User: The target is UPF0102 protein BGP75_09550, from Oceanospirillales.

Target sequence: MSRQHGNAIEQQALDYLSRQGLKLVTRNFNTKMGEIDLIMQDGKTLVFVEVRYRKSPLFGNSAESVTWRKQKKLTLTAEFFLQRNSQMQNYPCRFDVIACSPGKNTADINWIKNAFQP

Starting nanobody, numbered sequentially along the chain: QVQLQESGGGLEQPGGSLRLSCATSGVDFVIIAMGWYRQAPGKQRELVATFKGFGRKKYADFVEGRFTISRDNAKNTVYLQMNGLRPEDTAVYYCHALLYLIDLDEDEDYWGQGTQVTVSS

Folding the sequences together gives this model.
């Protein structure tokens, strides 16, 4: 996946979530532990978003799930974010997945709310 | 080097209040859980309250709504507000933290030195 293609897919996910009423907090939050693709706000709820893209829809169910190892890394990275952003320390949080696959004109998007529990 | 600094203990009357605080110092960790245990003479150390991140809290049954745990991430500090104190609450209260050590990629438990809470009978 080229960097330009990955950026376009992430932008489509951001645009989709924005149309659903979520506000962007930050994107591409990187730490030694891992990266969170999008951090959004749904009212007073912080939403940590993993954006996934598949060239083929072969393994939709399994491809939409987040492995336990990835879940651990996302959880630690999100806690790090909260510990560095004390103004949001008491916000409810959730972890969502945006699963993207090839579509006719734009990617087909499947939004999985509460994809896993921390 | 990670250190936990407790404060806020002391002598109180039944029905009184105390606020315990515990600050973490050090670098390169993520706090997974942080809270309070207590140990009375001749008894085993027992959970009082713990903060598990993402707004999750756990209280022992004996707390019965009298204690409230909270945090201030700007100060890396967790607090235990203790109201309705009873003589049975007399114990040494220990701060506990479960930390993910980033450079070691491992979880470790840390304990404070303890602060005495005494409720007169």

Advisor: Every structure and every effect on binding described here comes from computation, not from experiment.

User: What does p.Phe54Ser do to the nanobody?

Advisor: Predicted affinity is much lower. Phe54, in CDR2, nestles among the target's Thr75, Ala78, Glu79, Leu82, Cys93, Phe95 and Pro118, with a backbone hydrogen bond to Glu79. Serine only grazes Glu79, probably leaving this largely hydrophobic pocket unfilled.

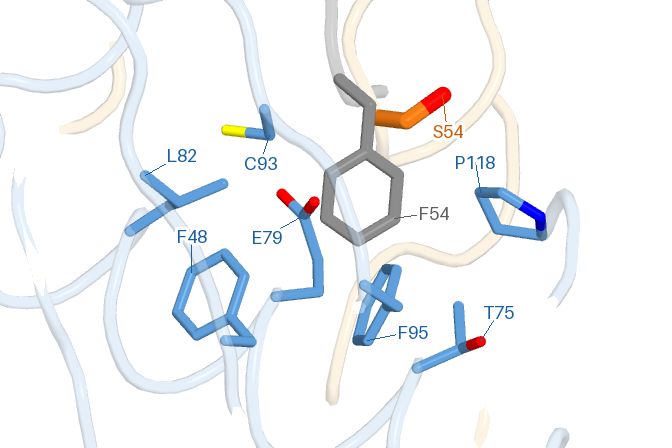
The p.Phe54Ser site with the target's Glu79, Leu82 and Phe95, showing the old side chain in gray, the new in orange and target residues in blue. Each close-up shows one of several predicted models, with close polar atoms joined by dashes; only those that persist from model to model count as bonds in the text.

User: And p.Tyr100Phe, in CDR3?

Advisor: This mutant performs about the same in silico. Both rings lie against the target's Met33 and Leu76, so the tyrosine hydroxyl seems dispensable. The starting design remains the parent sequence.

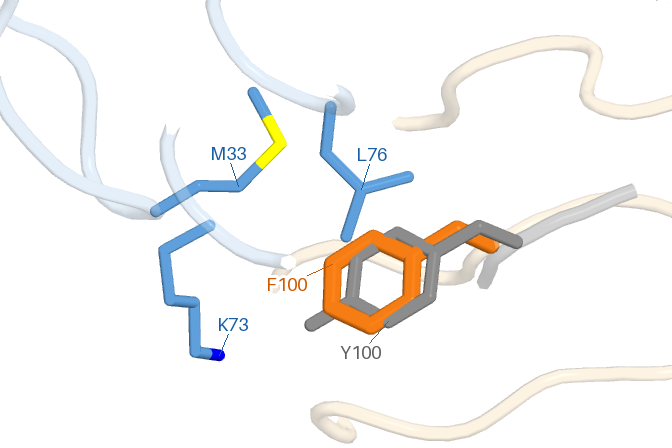
The p.Tyr100Phe change beside the target's Met33 and Leu76.

User: How does p.Arg56Trp fare?

Advisor: Predicted affinity is essentially unchanged, and the change is not kept. Arg56, in CDR2, hydrogen-bonds to the backbone of the target's Pro118, whereas tryptophan finds no lasting partner. That bond appears to matter little.

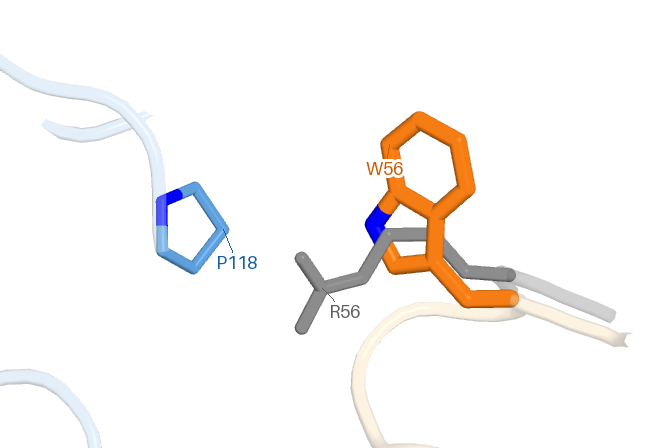
The p.Arg56Trp change near the target's Pro118.

User: What about p.Tyr100Met?

Advisor: It is predicted to destabilize the complex severely. Tyrosine rests on the target's Met33 and Leu76, but with methionine the nanobody cannot be placed reliably, so its new contacts are unknown. Since phenylalanine is tolerated, a flexible chain may be a poor substitute for a flat ring.

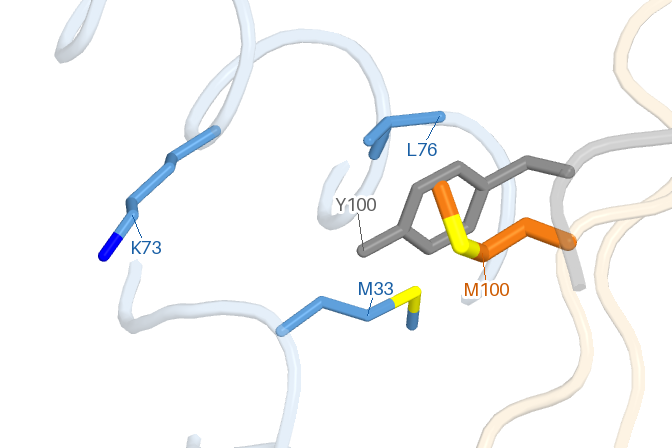
The p.Tyr100Met change with the target's Met33 and Leu76.

User: What happens with p.Phe54Arg?

Advisor: The mutant underperforms badly in silico, and no trustworthy binding arrangement emerges. A likely reason is that the pocket around the target's Leu82 and Phe95, which suits phenylalanine, is a costly place to bury a charge.

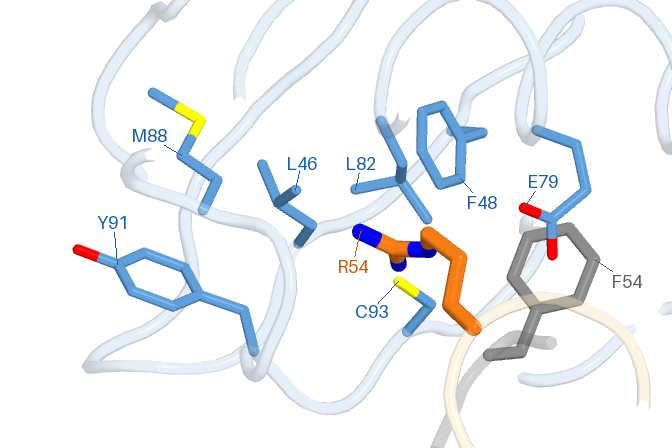
The p.Phe54Arg mutant laid onto the parent sequence's pose, near the target's Glu79, Leu82 and Cys93.

User: And p.Phe54Asn?

Advisor: Predicted affinity is far lower, and the docking is again uncertain. Asparagine is neutral, so charge alone cannot explain the losses here. Like serine and arginine, it lacks the large nonpolar ring that the pocket seems to need.

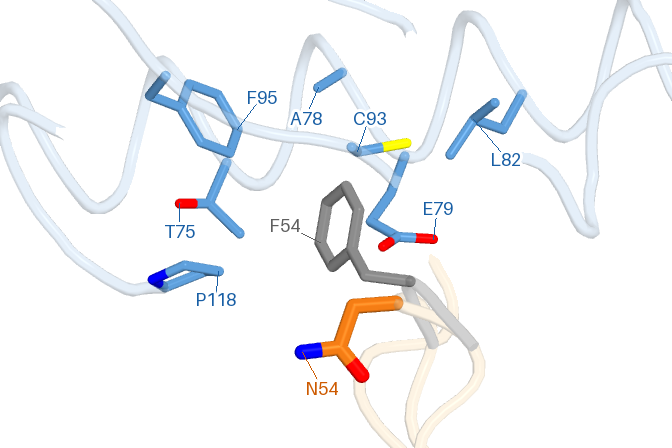
The p.Phe54Asn change amid the target's Ala78, Leu82 and Phe95.

User: What is the effect of p.Tyr100His?

Advisor: It is predicted to stabilize the complex, and this mutant becomes the parent sequence. Histidine keeps a flat ring against the target's Met33 and Leu76. Elsewhere, the nanobody's Ile32 meets Leu76, Arg56 leans on Pro118 and Asp107 forms a salt bridge with the target's Lys72, while hydrogen bonds from Phe54 to Glu79 and Arg71 to Gln89 disappear. The smaller ring may let the loops settle differently, though no single contact clearly explains the gain.

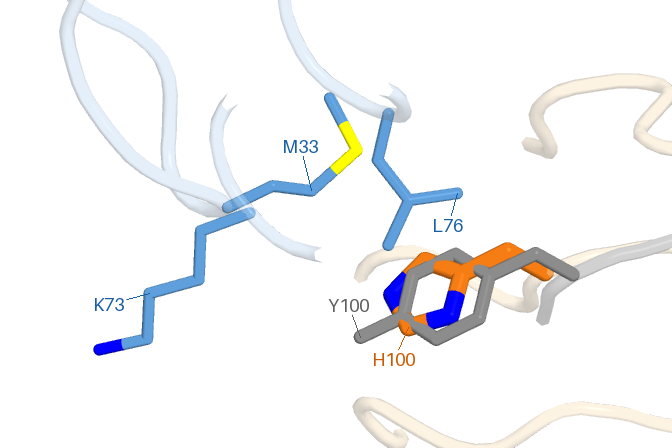
The p.Tyr100His change next to the target's Met33 and Leu76.

User: How does p.Ile102Thr compare with that parent sequence?

Advisor: It underperforms in silico. Ile102, in CDR3, touches the target's Lys32, Met33 and Phe80. Threonine is also branched, but smaller and more polar, and it loses Phe80, which suggests that this hydrophobic contact matters.

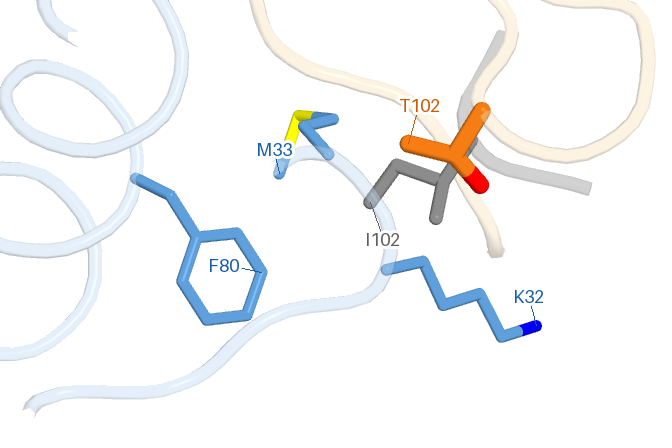
The p.Ile102Thr change with the target's Lys32, Met33 and Phe80.

User: What about the adjacent p.Asp103Glu?

Advisor: Predicted affinity holds steady, so Asp103 stays. Either acid forms a salt bridge with the target's Lys32, whose flexible side chain can presumably accommodate the extra length.

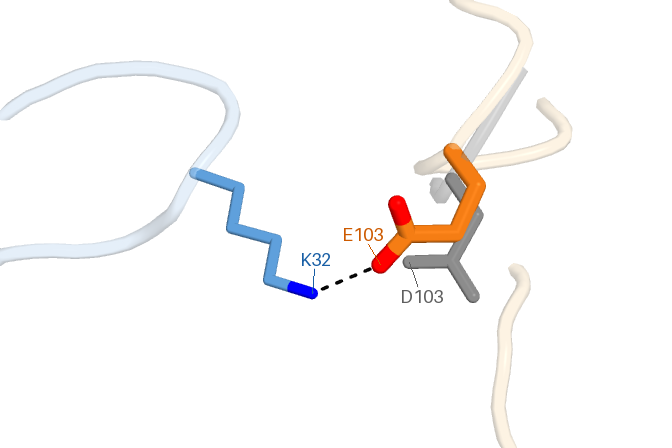
The p.Asp103Glu change facing the target's Lys32.

User: What does p.Gly53Met do?

Advisor: Predicted affinity is higher, and the change joins p.Tyr100His in the parent sequence. Gly53, in CDR2, only brushes the target's Glu79, whereas methionine lies against both Thr75 and Glu79, plausibly filling empty space along their helix. The nanobody's Val30 also contacts Leu76, and Phe54 regains its backbone bond to Glu79, although Arg56 loses its hold on Pro118.

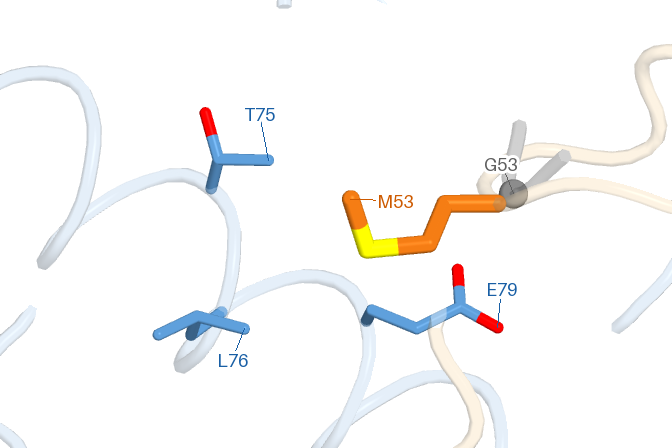
The p.Gly53Met change by the target's Thr75, Leu76 and Glu79.

User: And p.Val30Trp, in CDR1?

Advisor: This one is predicted to destabilize the complex. Val30 fits among the target's Met33, Leu76, Glu79 and Phe80. Tryptophan trades Leu76 for Gln83, while the nanobody's Ile31 loses its packing and backbone hydrogen bond with Gln83, and Ile32 leaves Leu76. The bulky ring seems to displace its neighbours, and new contacts elsewhere do not compensate.

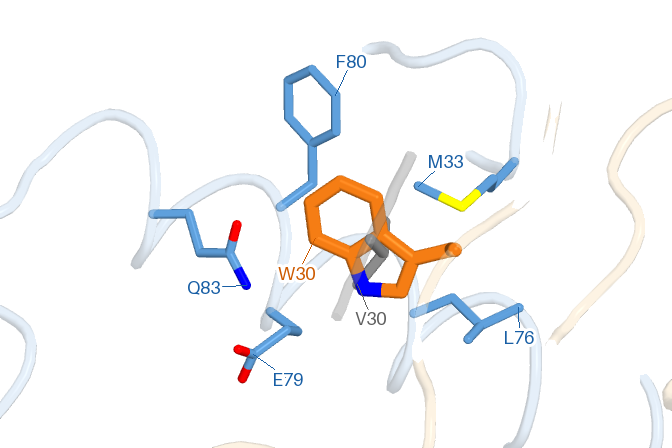
The p.Val30Trp change among the target's Met33, Leu76, Phe80 and Gln83.

User: How does p.Gly55Asn turn out?

Advisor: It makes no appreciable difference in silico and is not adopted. Gly55, in CDR2, has no persistent contact, and asparagine merely skims the target's Gln89 and Asn90. The framework's Asn73 loses a hydrogen bond to the backbone of the target's Leu82, with little apparent cost.

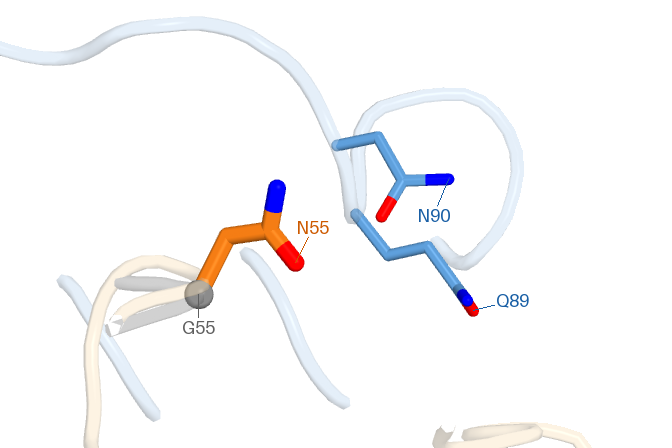
The p.Gly55Asn change near the target's Gln89 and Asn90.

User: What about p.Arg56Gln?

Advisor: The predicted stability of the complex is about the same. In this parent sequence Arg56 hardly reaches the target's Pro118, so little is lost when glutamine makes no regular contact.

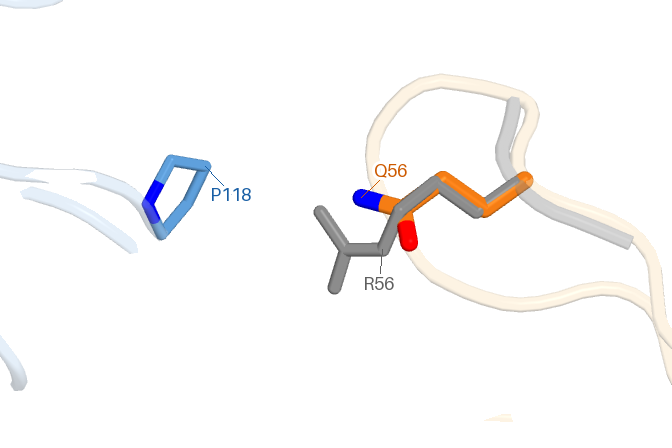
The p.Arg56Gln change with the target's Pro118.

User: And p.Arg56Thr?

Advisor: Predicted affinity again stays level. The short threonine gives up the faint contact with the target's Pro118, suggesting that neither length nor charge matters much here. Arg56 is retained.

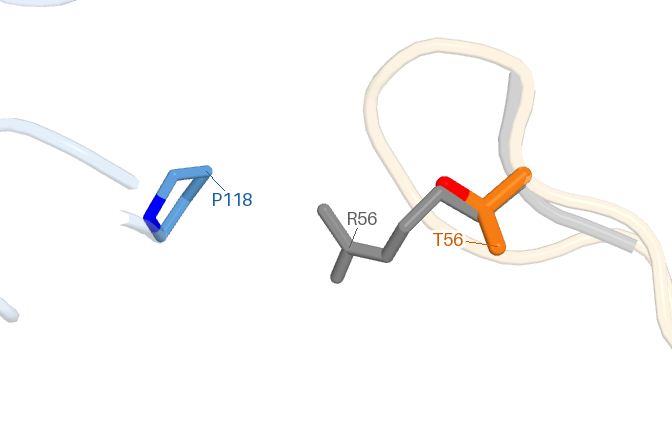
The p.Arg56Thr change and the target's Pro118.

User: What comes of p.Phe29Trp?

Advisor: The mutant is on a par with the parent sequence in silico and is not carried forward. Phe29, in CDR1, lightly touches the target's Phe80 and Gln83. Tryptophan adds only a glancing contact with Arg84, while the nanobody's Val30 slips off Leu76. This position seems peripheral enough to accept a larger ring.

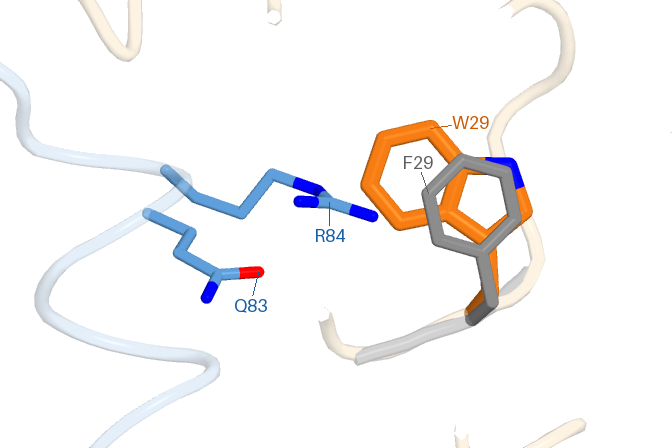
The p.Phe29Trp change beside the target's Gln83 and Arg84.

User: How about p.Ile102Lys?

Advisor: Predicted affinity is much lower. Of isoleucine's target partners, lysine keeps Met33 but loses Lys32 and Phe80, and the nanobody's Val30 parts from Leu76. As with threonine, hydrophobic contact is lost, and repulsion from the target's Lys32 may account for the larger drop.

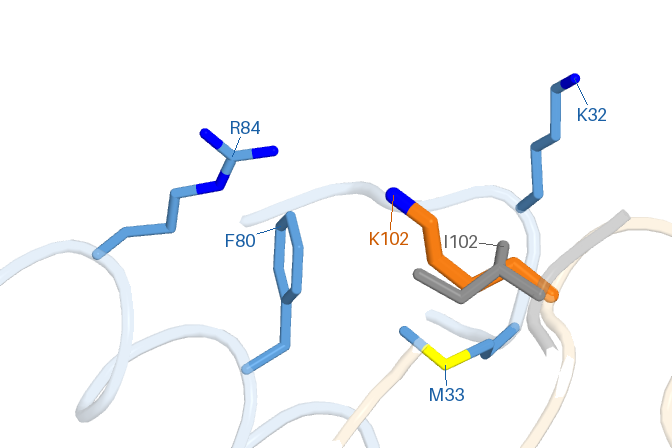
The p.Ile102Lys change near the target's Lys32, Met33 and Phe80.

User: What does p.Asp107Arg do?

Advisor: It outperforms the parent sequence in silico and is carried forward. Asp107, in CDR3, forms a salt bridge with the target's Lys72, while arginine has no consistent partner. The nanobody's Arg56 recovers its hydrogen bond to Pro118, but Ile32 loses Leu76 and Met53 loses Thr75. These contacts do not explain the gain.

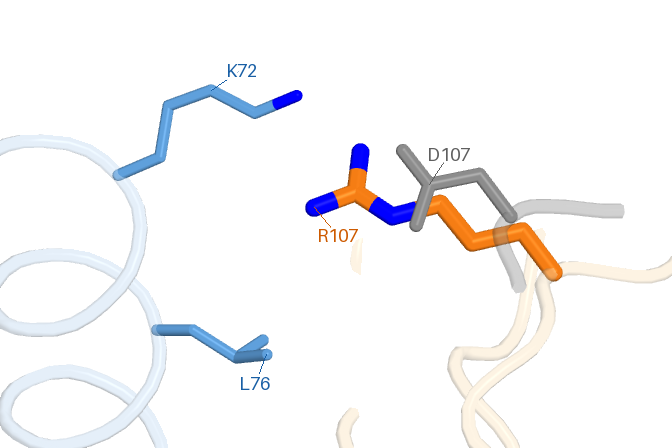
The p.Asp107Arg change with the target's Lys72 and Leu76.

User: And p.Arg56Val on that background?

Advisor: Predicted affinity hardly moves, so the parent sequence stands. Valine drops the hydrogen bond to the backbone of the target's Pro118 and adds no contact of its own. That bond is therefore unlikely to be why p.Asp107Arg helps.

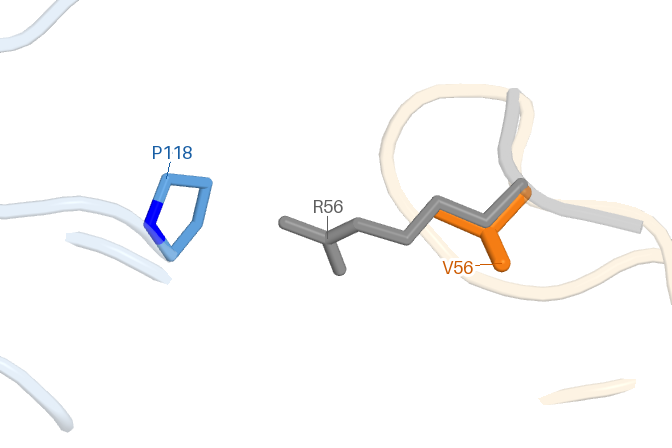
The p.Arg56Val change near the target's Pro118.

User: Which design is best overall?

Advisor: The one carrying p.Gly53Met + p.Tyr100His + p.Asp107Arg. Its predicted affinity is far higher than that of the starting nanobody, and its interface is modelled with confidence.

Its sequence is: QVQLQESGGGLEQPGGSLRLSCATSGVDFVIIAMGWYRQAPGKQRELVATFKMFGRKKYADFVEGRFTISRDNAKNTVYLQMNGLRPEDTAVYYCHALLHLIDLDEREDYWGQGTQVTVSS

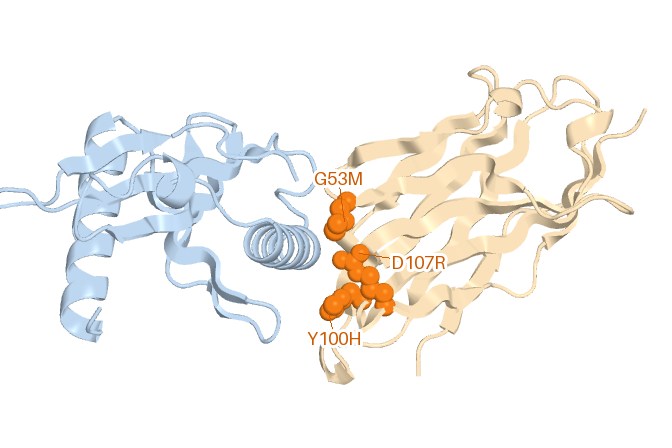
The whole final complex, with the target in pale blue, the nanobody in pale orange and the side chains that differ from the start as orange spheres.

User: What does this target want from a binder?

Advisor: The predictions favor hydrophobic cover along the target's helix from Thr75 to Arg84 and on the nearby Met33. On the nanobody, that means the ring of Phe54 in the pocket by Leu82 and Phe95, a compact Val30, and a nonpolar Ile102 reaching Phe80. Position 100 suits a flat ring, with histidine the best of those tried, and position 53 does better with methionine than glycine beside the target's Glu79.

Polar contacts surround this core. Either acid at nanobody position 103 pairs with the target's Lys32. The framework's Arg71 forms a salt bridge with Glu79, Asn73 hydrogen-bonds to Gln89, and the backbone of Ile31 bonds to Gln83, though these positions are untested. Arginine is preferred to aspartate at 107 for unclear reasons, while 29, 55 and especially 56 tolerate the changes tried.

The predictions argue against small, polar or charged replacements for Phe54, methionine at 100, tryptophan's bulk at 30, and polar side chains at 102, above all a positive charge next to the target's Lys32.